Engineer: The surface this binder covers is a patch of loops, strands and a little helix on a Rieske domain-containing protein. The binder is a 65-residue helical miniprotein.

Target: MKKIVVVLLMGMFIISCSSSDDNNNNNPYLLDPLVSLNLNLNLPEYNALKFPGSSIFITQQGVKGIVIYNVNNEIYTASELSDPNHTPSDCSSMSITGIIATCPCPDDDHEYDIVTGKHRTDETLYPIQQYRIERNGDNIFVSN

Starting binder: DEQRRLYYREPDRILRIIVRWASRMSRENALGHLEYNIEDGEEYGAPREYLEKLRELYRRVRRRQ

The predicted pose of the binder on its target:
Amino acid sequence: MKKIVVVLLMGMFIISCSSSDDNNNNNPYLLDPLVSLNLNLNLPEYNALKFPGSSIFITQQGVKGIVIYNVNNEIYTASELSDPNHTPSDCSSMSITGIIATCPCPDDDHEYDIVTGKHRTDETLYPIQQYRIERNGDNIFVSN
Amino acid sequence: DEQRRLYYREPDRILRIIVRWASRMSRENALGHLEYNIEDGEEYGAPREYLEKLRELYRRVRRRQ
Repeated sequence: MKKIVVVLLMGMFIISCSSSDDNNNNNPYLLDPLVSLNLNLNLPEYNALKFPGSSIFITQQGVKGIVIYNVNNEIYTASELSDPNHTPSDCSSMSITGIIATCPCPDDDHEYDIVTGKHRTDETLYPIQQYRIERNGDNIFVSN
Repeated sequence: DEQRRLYYREPDRILRIIVRWASRMSRENALGHLEYNIEDGEEYGAPREYLEKLRELYRRVRRRQ
């Protein structure tokens, strides 16, 4: 009798399929628009991304746009430019200096690290929404 | 290739893009970025005036310390 109960409990765990959808976030402030980019690094618009520490801005996708940052020619980040800690507004498109994203809204002094996505001083705040990014040869692919 | 030659039909647009990115780079990265774009323009037939503007910008960035 007890052996049968243990087998049933193990069967329930197998049925519990938790599919992790890394494109979803729990941020109530931001929409999750479709992002799909293929950037040819040989073109003048994108070849700044061949240089570690450089970044470019893509204004056509995301909520407020996307900053793409070259960490070391292998690792890149793609970060949403809308401040993750309030509803998108005319002031909430973040500005980038080095690796620091700053919300220019007058009542907010939010700063984030664009490599980690984290708020610089308050871990209870939502991090930057980041997109999947990889480099393959001279092409960079960005998706959610 | 043919795609890159077509870019140089609009040299003023391309120059503005290159200048925008260079202005956000460290001195060393900006020099590399400008050199790359000068070489690409020479290879794919960019207009002479465009190349002269890039070379002048390269010299200006090099003089920074």

How do they meet?

Analyst: The binder's first helix lays R4 against target L43, and Y7 across target L43, P44 and E45. Its second helix runs from target P44 and E45 toward I56 and F57, while its third faces target N47, K50 and F51. These structures and all effects on binding are a model's informed guesses, not measurements.

Engineer: Each step swaps binder residues in the running best, initially the starting design. Good or bad for binding: I14→L with V19→A?

Analyst: Very bad, by prediction. In helix 2, I14 rests on target P44, while V19 has no lasting contact. The variant cannot be placed reliably on the target. Leucine may fit the proline less well, or alanine may loosen the binder's fold, but the two effects can't be separated.

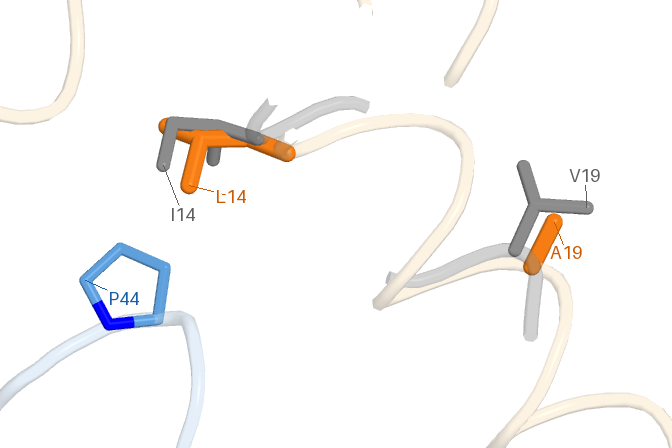
I14→L and V19→A near target P44, with old side chains gray, new ones orange and target residues blue. Each close-up shows one of several predicted models, with close polar atoms joined by dashes; only those that persist from model to model count as bonds in the text.

Engineer: What's the effect of R4→G with G32→Y?

Analyst: Negative, and strongly so in the prediction. R4 leans on target L43, and G32 in helix 3 grazes target F51. No trustworthy bound arrangement emerges afterward. Glycine could destabilize helix 1, and tyrosine could crowd the target's ring.

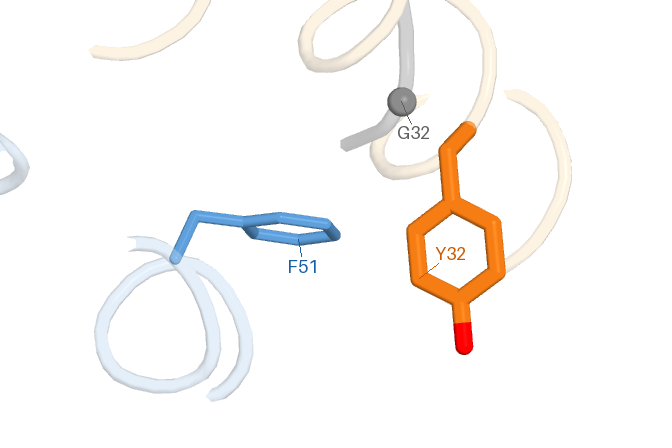
G32→Y beside target F51.

Engineer: Is R4→E with Y7→F expected to keep, gain or lose binding?

Analyst: Likely to lose a great deal. Phenylalanine lacks the hydroxyl with which Y7 hydrogen-bonds to target E45, and glutamate reverses the charge beside target L43. Either might matter, but the variant's placement is too uncertain to tell.

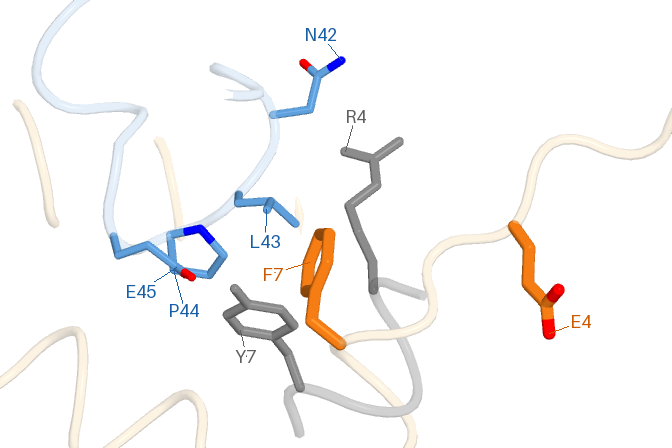
Y7→F and R4→E with target L43, P44 and E45.

Engineer: What happens to binding if we go with R20→E and W21→H?

Analyst: It is predicted to improve greatly, and this becomes the running best. In helix 2, H21 keeps tryptophan's contacts with target A48 and I56, giving up target F57 and a hydrogen bond to the E45 backbone. E20 brushes target F57, whereas R20 has no steady partner. Binder R24 also trades its bond to the target's I96 backbone for bonds to the backbone and side chain of S55. The smaller ring or the new negative charge may help position that arginine.

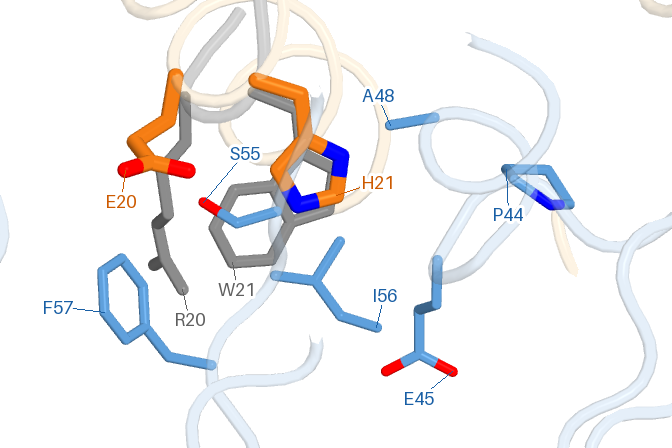
W21→H and R20→E with target E45, A48, S55, I56 and F57.

Engineer: Is R24→M with M25→R good or bad on that background?

Analyst: Bad, with a large predicted loss. M24 abandons the arginine's contacts with target S55 and F57. In the binder's loop, R25 bonds to target S55 and the G53 backbone, but loses methionine's packing against target A48 and F51. The new polar contacts apparently don't compensate.

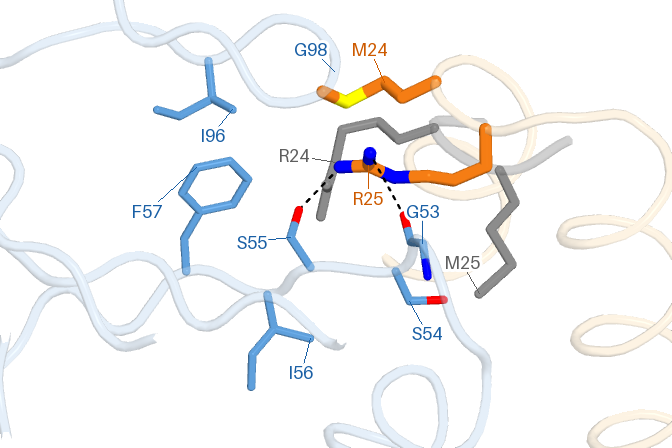
M25→R and R24→M with target G53, S55 and F57.

Engineer: Your verdict on Y7→F with I17→L?

Analyst: Negative: computed binding falls sharply. F7 still covers target L43, P44 and E45 but loses the hydrogen bond to E45. In helix 2, L17 touches that glutamate as isoleucine does. The missing hydroxyl or the altered branching could be responsible.

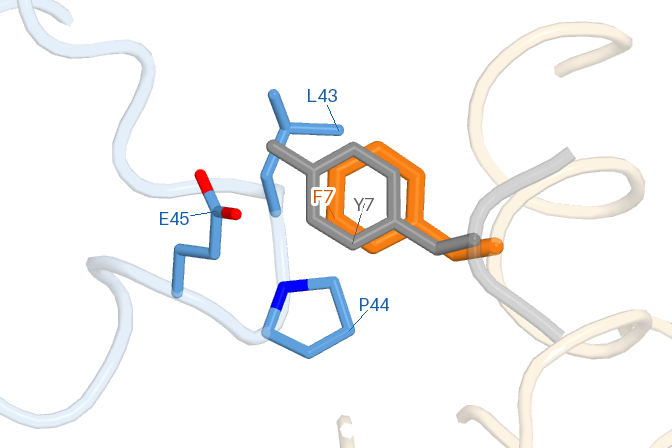
Y7→F against target L43, P44 and E45.

Engineer: Should R4→Y with I17→L keep, gain or lose binding?

Analyst: Likely to lose it in part. In the running best, R4 lies against target N42. Y4 keeps that contact, bonds to the same residue's backbone and reaches target L43, while L17 stays on target E45. These contacts don't explain the loss.

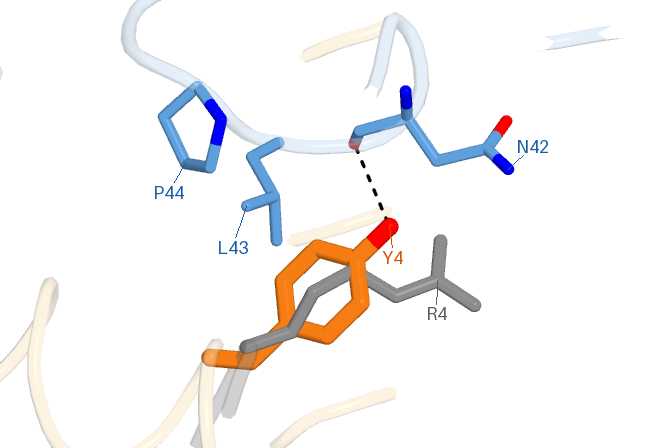
R4→Y with target N42, L43 and P44.

Engineer: What happens with R13→K and H33→A?

Analyst: Modelled binding gets much weaker. K13, in helix 2, loses the salt bridge to target E45 despite keeping the charge, perhaps for lack of reach. A33, in helix 3, retains target F51 but gives up histidine's packing against target N47 and A48 and its hydrogen bond to N47.

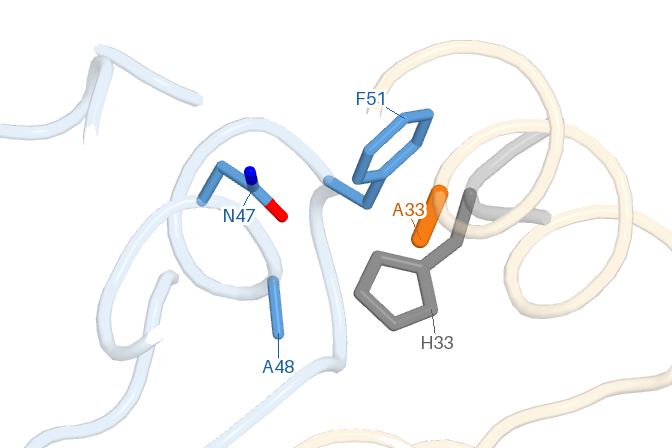
H33→A with target N47, A48 and F51.

Engineer: Good or bad: Y7→W with N37→Q?

Analyst: Predicted to be very bad. Y7 hydrogen-bonds to target E45, and N37 in helix 3 to target N47, but the variant has no dependable placement. Both replacements are larger and may not fit where those bonds form.

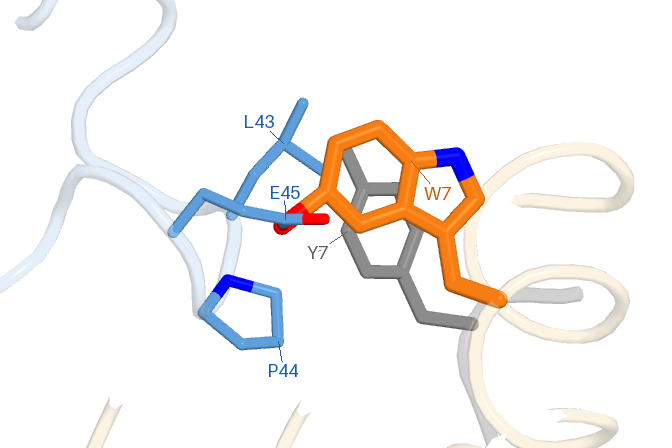
Y7→W near target L43, P44 and E45.

Engineer: How do E20→I and N37→Q affect binding?

Analyst: Negatively, by a wide computed margin. E20 only skims target F57, while N37 bonds to target N47, and again no reliable complex results. That casts suspicion on glutamine's extra length, although this swap never appears alone.

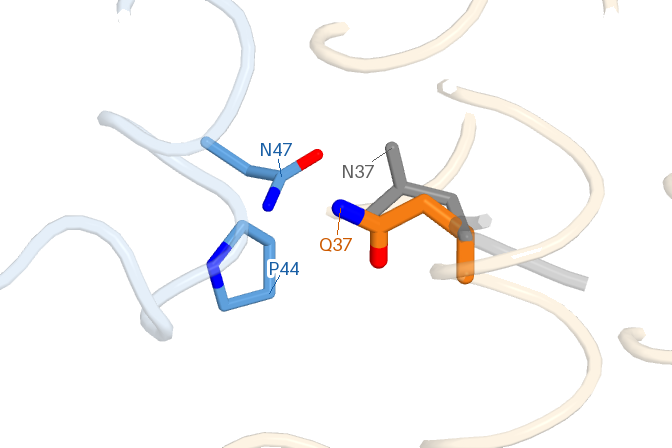
N37→Q near target P44 and N47.

Engineer: Would you expect H21→Y with R24→E to keep, gain or lose binding?

Analyst: Likely to lose heavily. Y21 holds on to target A48 and I56 and adds a bond to the target's F57 backbone, but E24 lets go of target S55 and F57. Glutamate is shorter than arginine and its side chain cannot donate the same hydrogen bonds, which plausibly outweighs the addition.

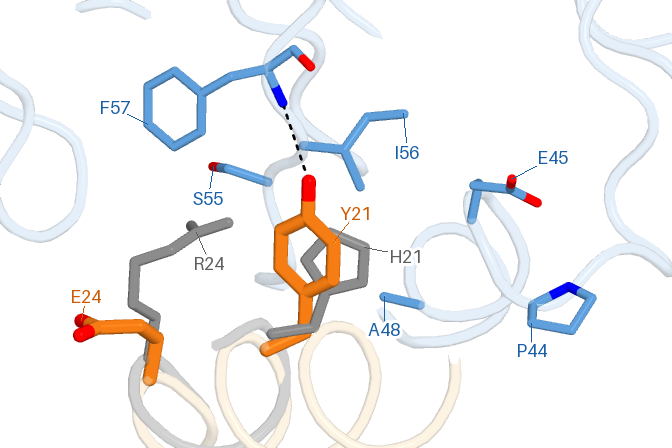
H21→Y and R24→E with target A48, S55, I56 and F57.

Engineer: What if we go with R24→K and H33→Q?

Analyst: Predicted binding gets far weaker. K24 loses the bonds to target S55 and scarcely reaches F57. Q33 keeps target F51 but not N47 or A48, while binder I18 picks up target P44. Similar charge or polarity seems a poor substitute for the original geometry.

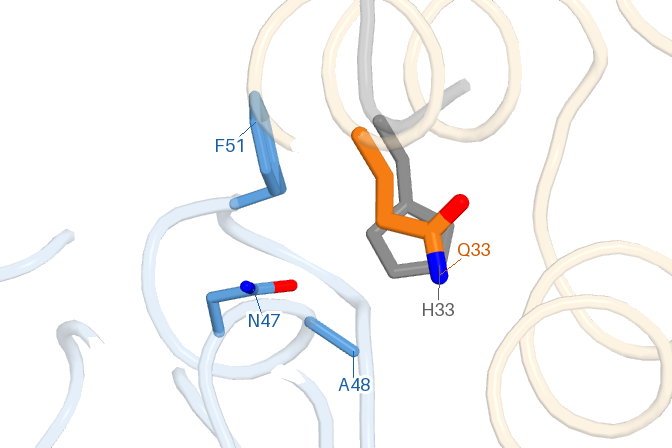
H33→Q with target N47, A48 and F51.

Engineer: Are Y7→L and E20→L good or bad together?

Analyst: Bad, with a steep modelled drop. L7 keeps only target P44, which binder I18 now also meets, and L20 loses the light touch on target F57. Binder R24, though unchanged, loses its bonds to target S55, hinting that E20 helps hold it in place.

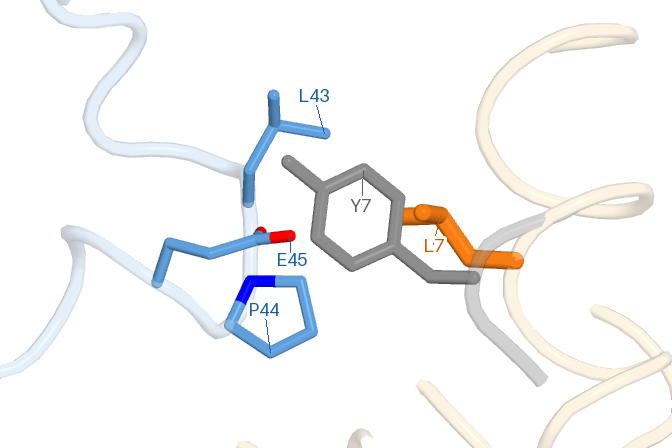
Y7→L with target L43, P44 and E45.

Engineer: What's the effect of R24→S with H33→M?

Analyst: Negative, as predicted binding declines. S24 no longer reaches target S55 or F57, and M33 keeps only target F51. Elsewhere, binder I18, H21 and Y36 gain contacts with target P44, E45 and N42, respectively, which may be why this loss is milder than with R24→K and H33→Q.

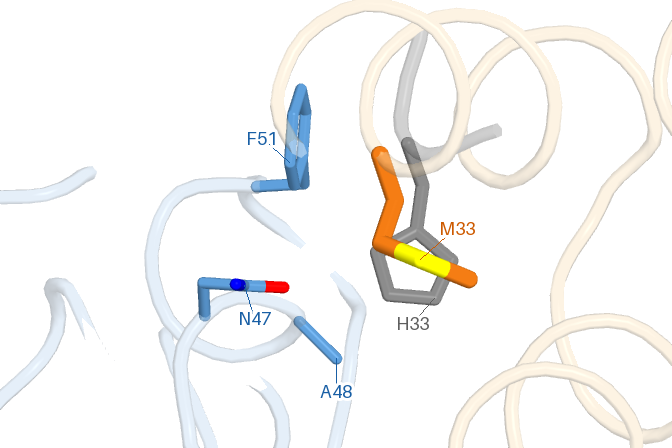
H33→M with target N47, A48 and F51.

Engineer: Keep, gain or lose with H21→W and H33→F?

Analyst: Likely to lose a lot of binding. H21 sits against target A48 and I56, and H33 bonds to target N47. The variant's position is unresolved, but phenylalanine cannot make that bond, and bulkier rings may compete for room around target A48.

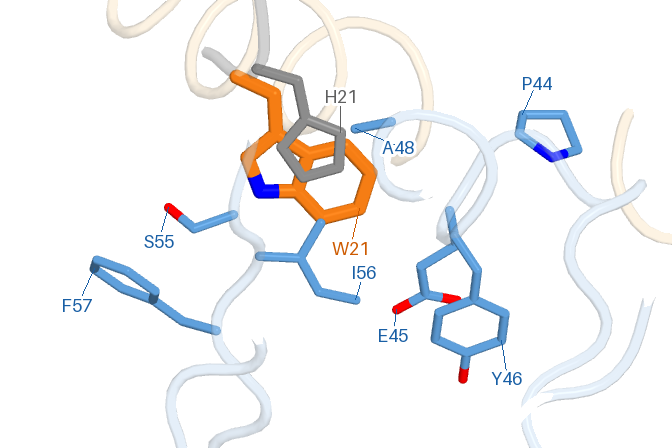
H21→W with target A48, I56 and F57.

Engineer: What happens to binding with Y7→H and H21→N?

Analyst: It is expected to weaken greatly. H7 keeps target L43 and the bond to E45 but no longer lies over P44 or E45, and binder Y8 takes up target P44. N21 keeps target A48 but loses I56, and binder R24 loses its bond to the target's S55 side chain. Asparagine may be too small to span this spot.

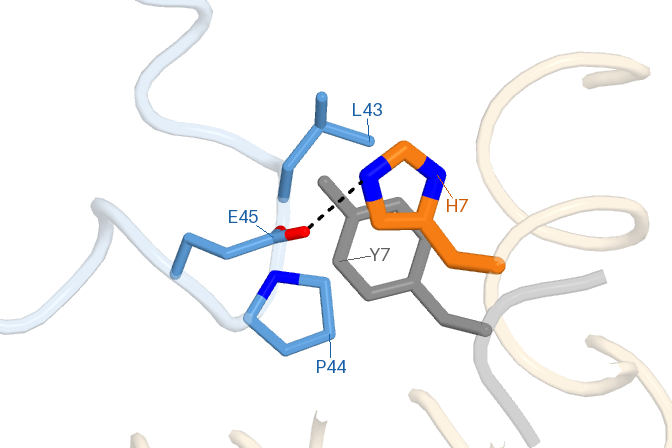
Y7→H with target L43, P44 and E45.

Engineer: Good or bad for binding: E20→V with R24→L?

Analyst: Very bad, according to the prediction. Neither new side chain engages the target steadily, so their contacts with target S55 and F57 disappear. Leucine's nonpolar side chain cannot hydrogen-bond, which seems ill suited to this strand.

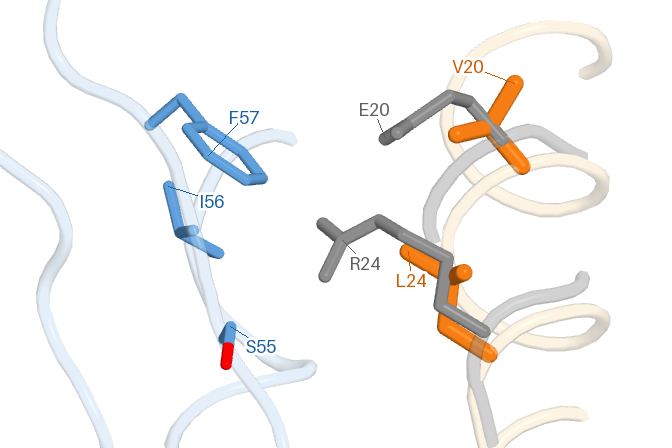
R24→L and E20→V with target S55, I56 and F57.

Engineer: What's the effect of Y7→S with L34→A?

Analyst: Positive: predicted binding improves, making this the running best. S7 touches only target P44, giving up L43 and E45, hydrogen bond included. Binder Y8 gains target P44, and binder I14 gains target E45. Position 34, in helix 3, has no stable target contact before or after. Smaller side chains may let the helices settle differently, but neither swap can take the credit alone.

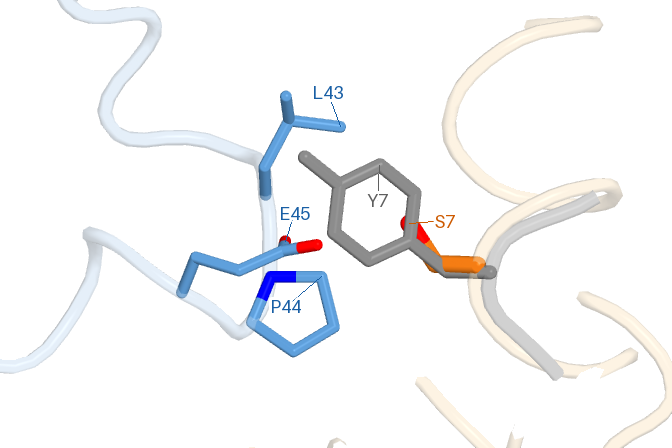
Y7→S with target L43, P44 and E45.

Engineer: Which design is best overall?

Analyst: The one carrying Y7→S, R20→E, W21→H and L34→A. It is predicted to bind far better than the start, with a confidently modelled interface.

Final binder: DEQRRLSYREPDRILRIIVEHASRMSRENALGHAEYNIEDGEEYGAPREYLEKLRELYRRVRRRQ

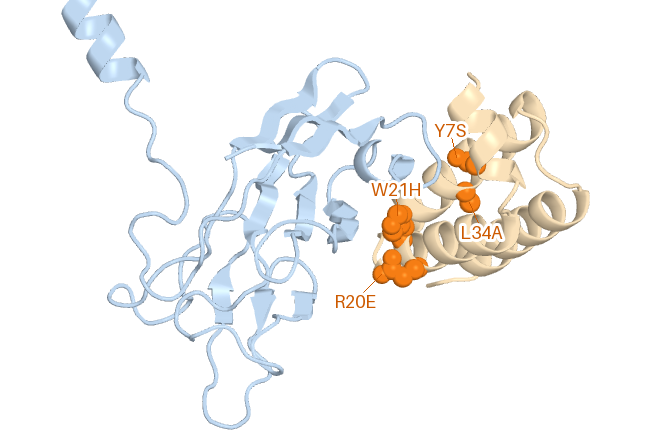
The whole final complex, with the target pale blue, the binder pale orange and side chains that differ from the start as orange spheres.

Engineer: What does this target want from a binder?

Analyst: The predictions favor well-placed hydrogen bonds amid compact packing, though paired swaps leave each position's role an inference. They favor arginine at binder position 24 to reach target S55 and F57, with histidine at 21 against target A48 and I56 and glutamate nearby at 20. Target N47 is best served by binder H33 and N37, and target E45 by a salt bridge from binder R13.

For nonpolar contact, the favored design keeps I14 and I17 along the target's P44 and E45 loop, and M25 on target A48 and F51. Binder position 7 needs neither a ring nor a bond to target E45, at least when serine comes with alanine at 34.

The predictions argue against replacing binder R24 or H33, even with similar residues, lengthening N37 or putting bulk at G32. They also warn against judging a swap by added contacts, since a new hydrogen bond can accompany weaker predicted binding.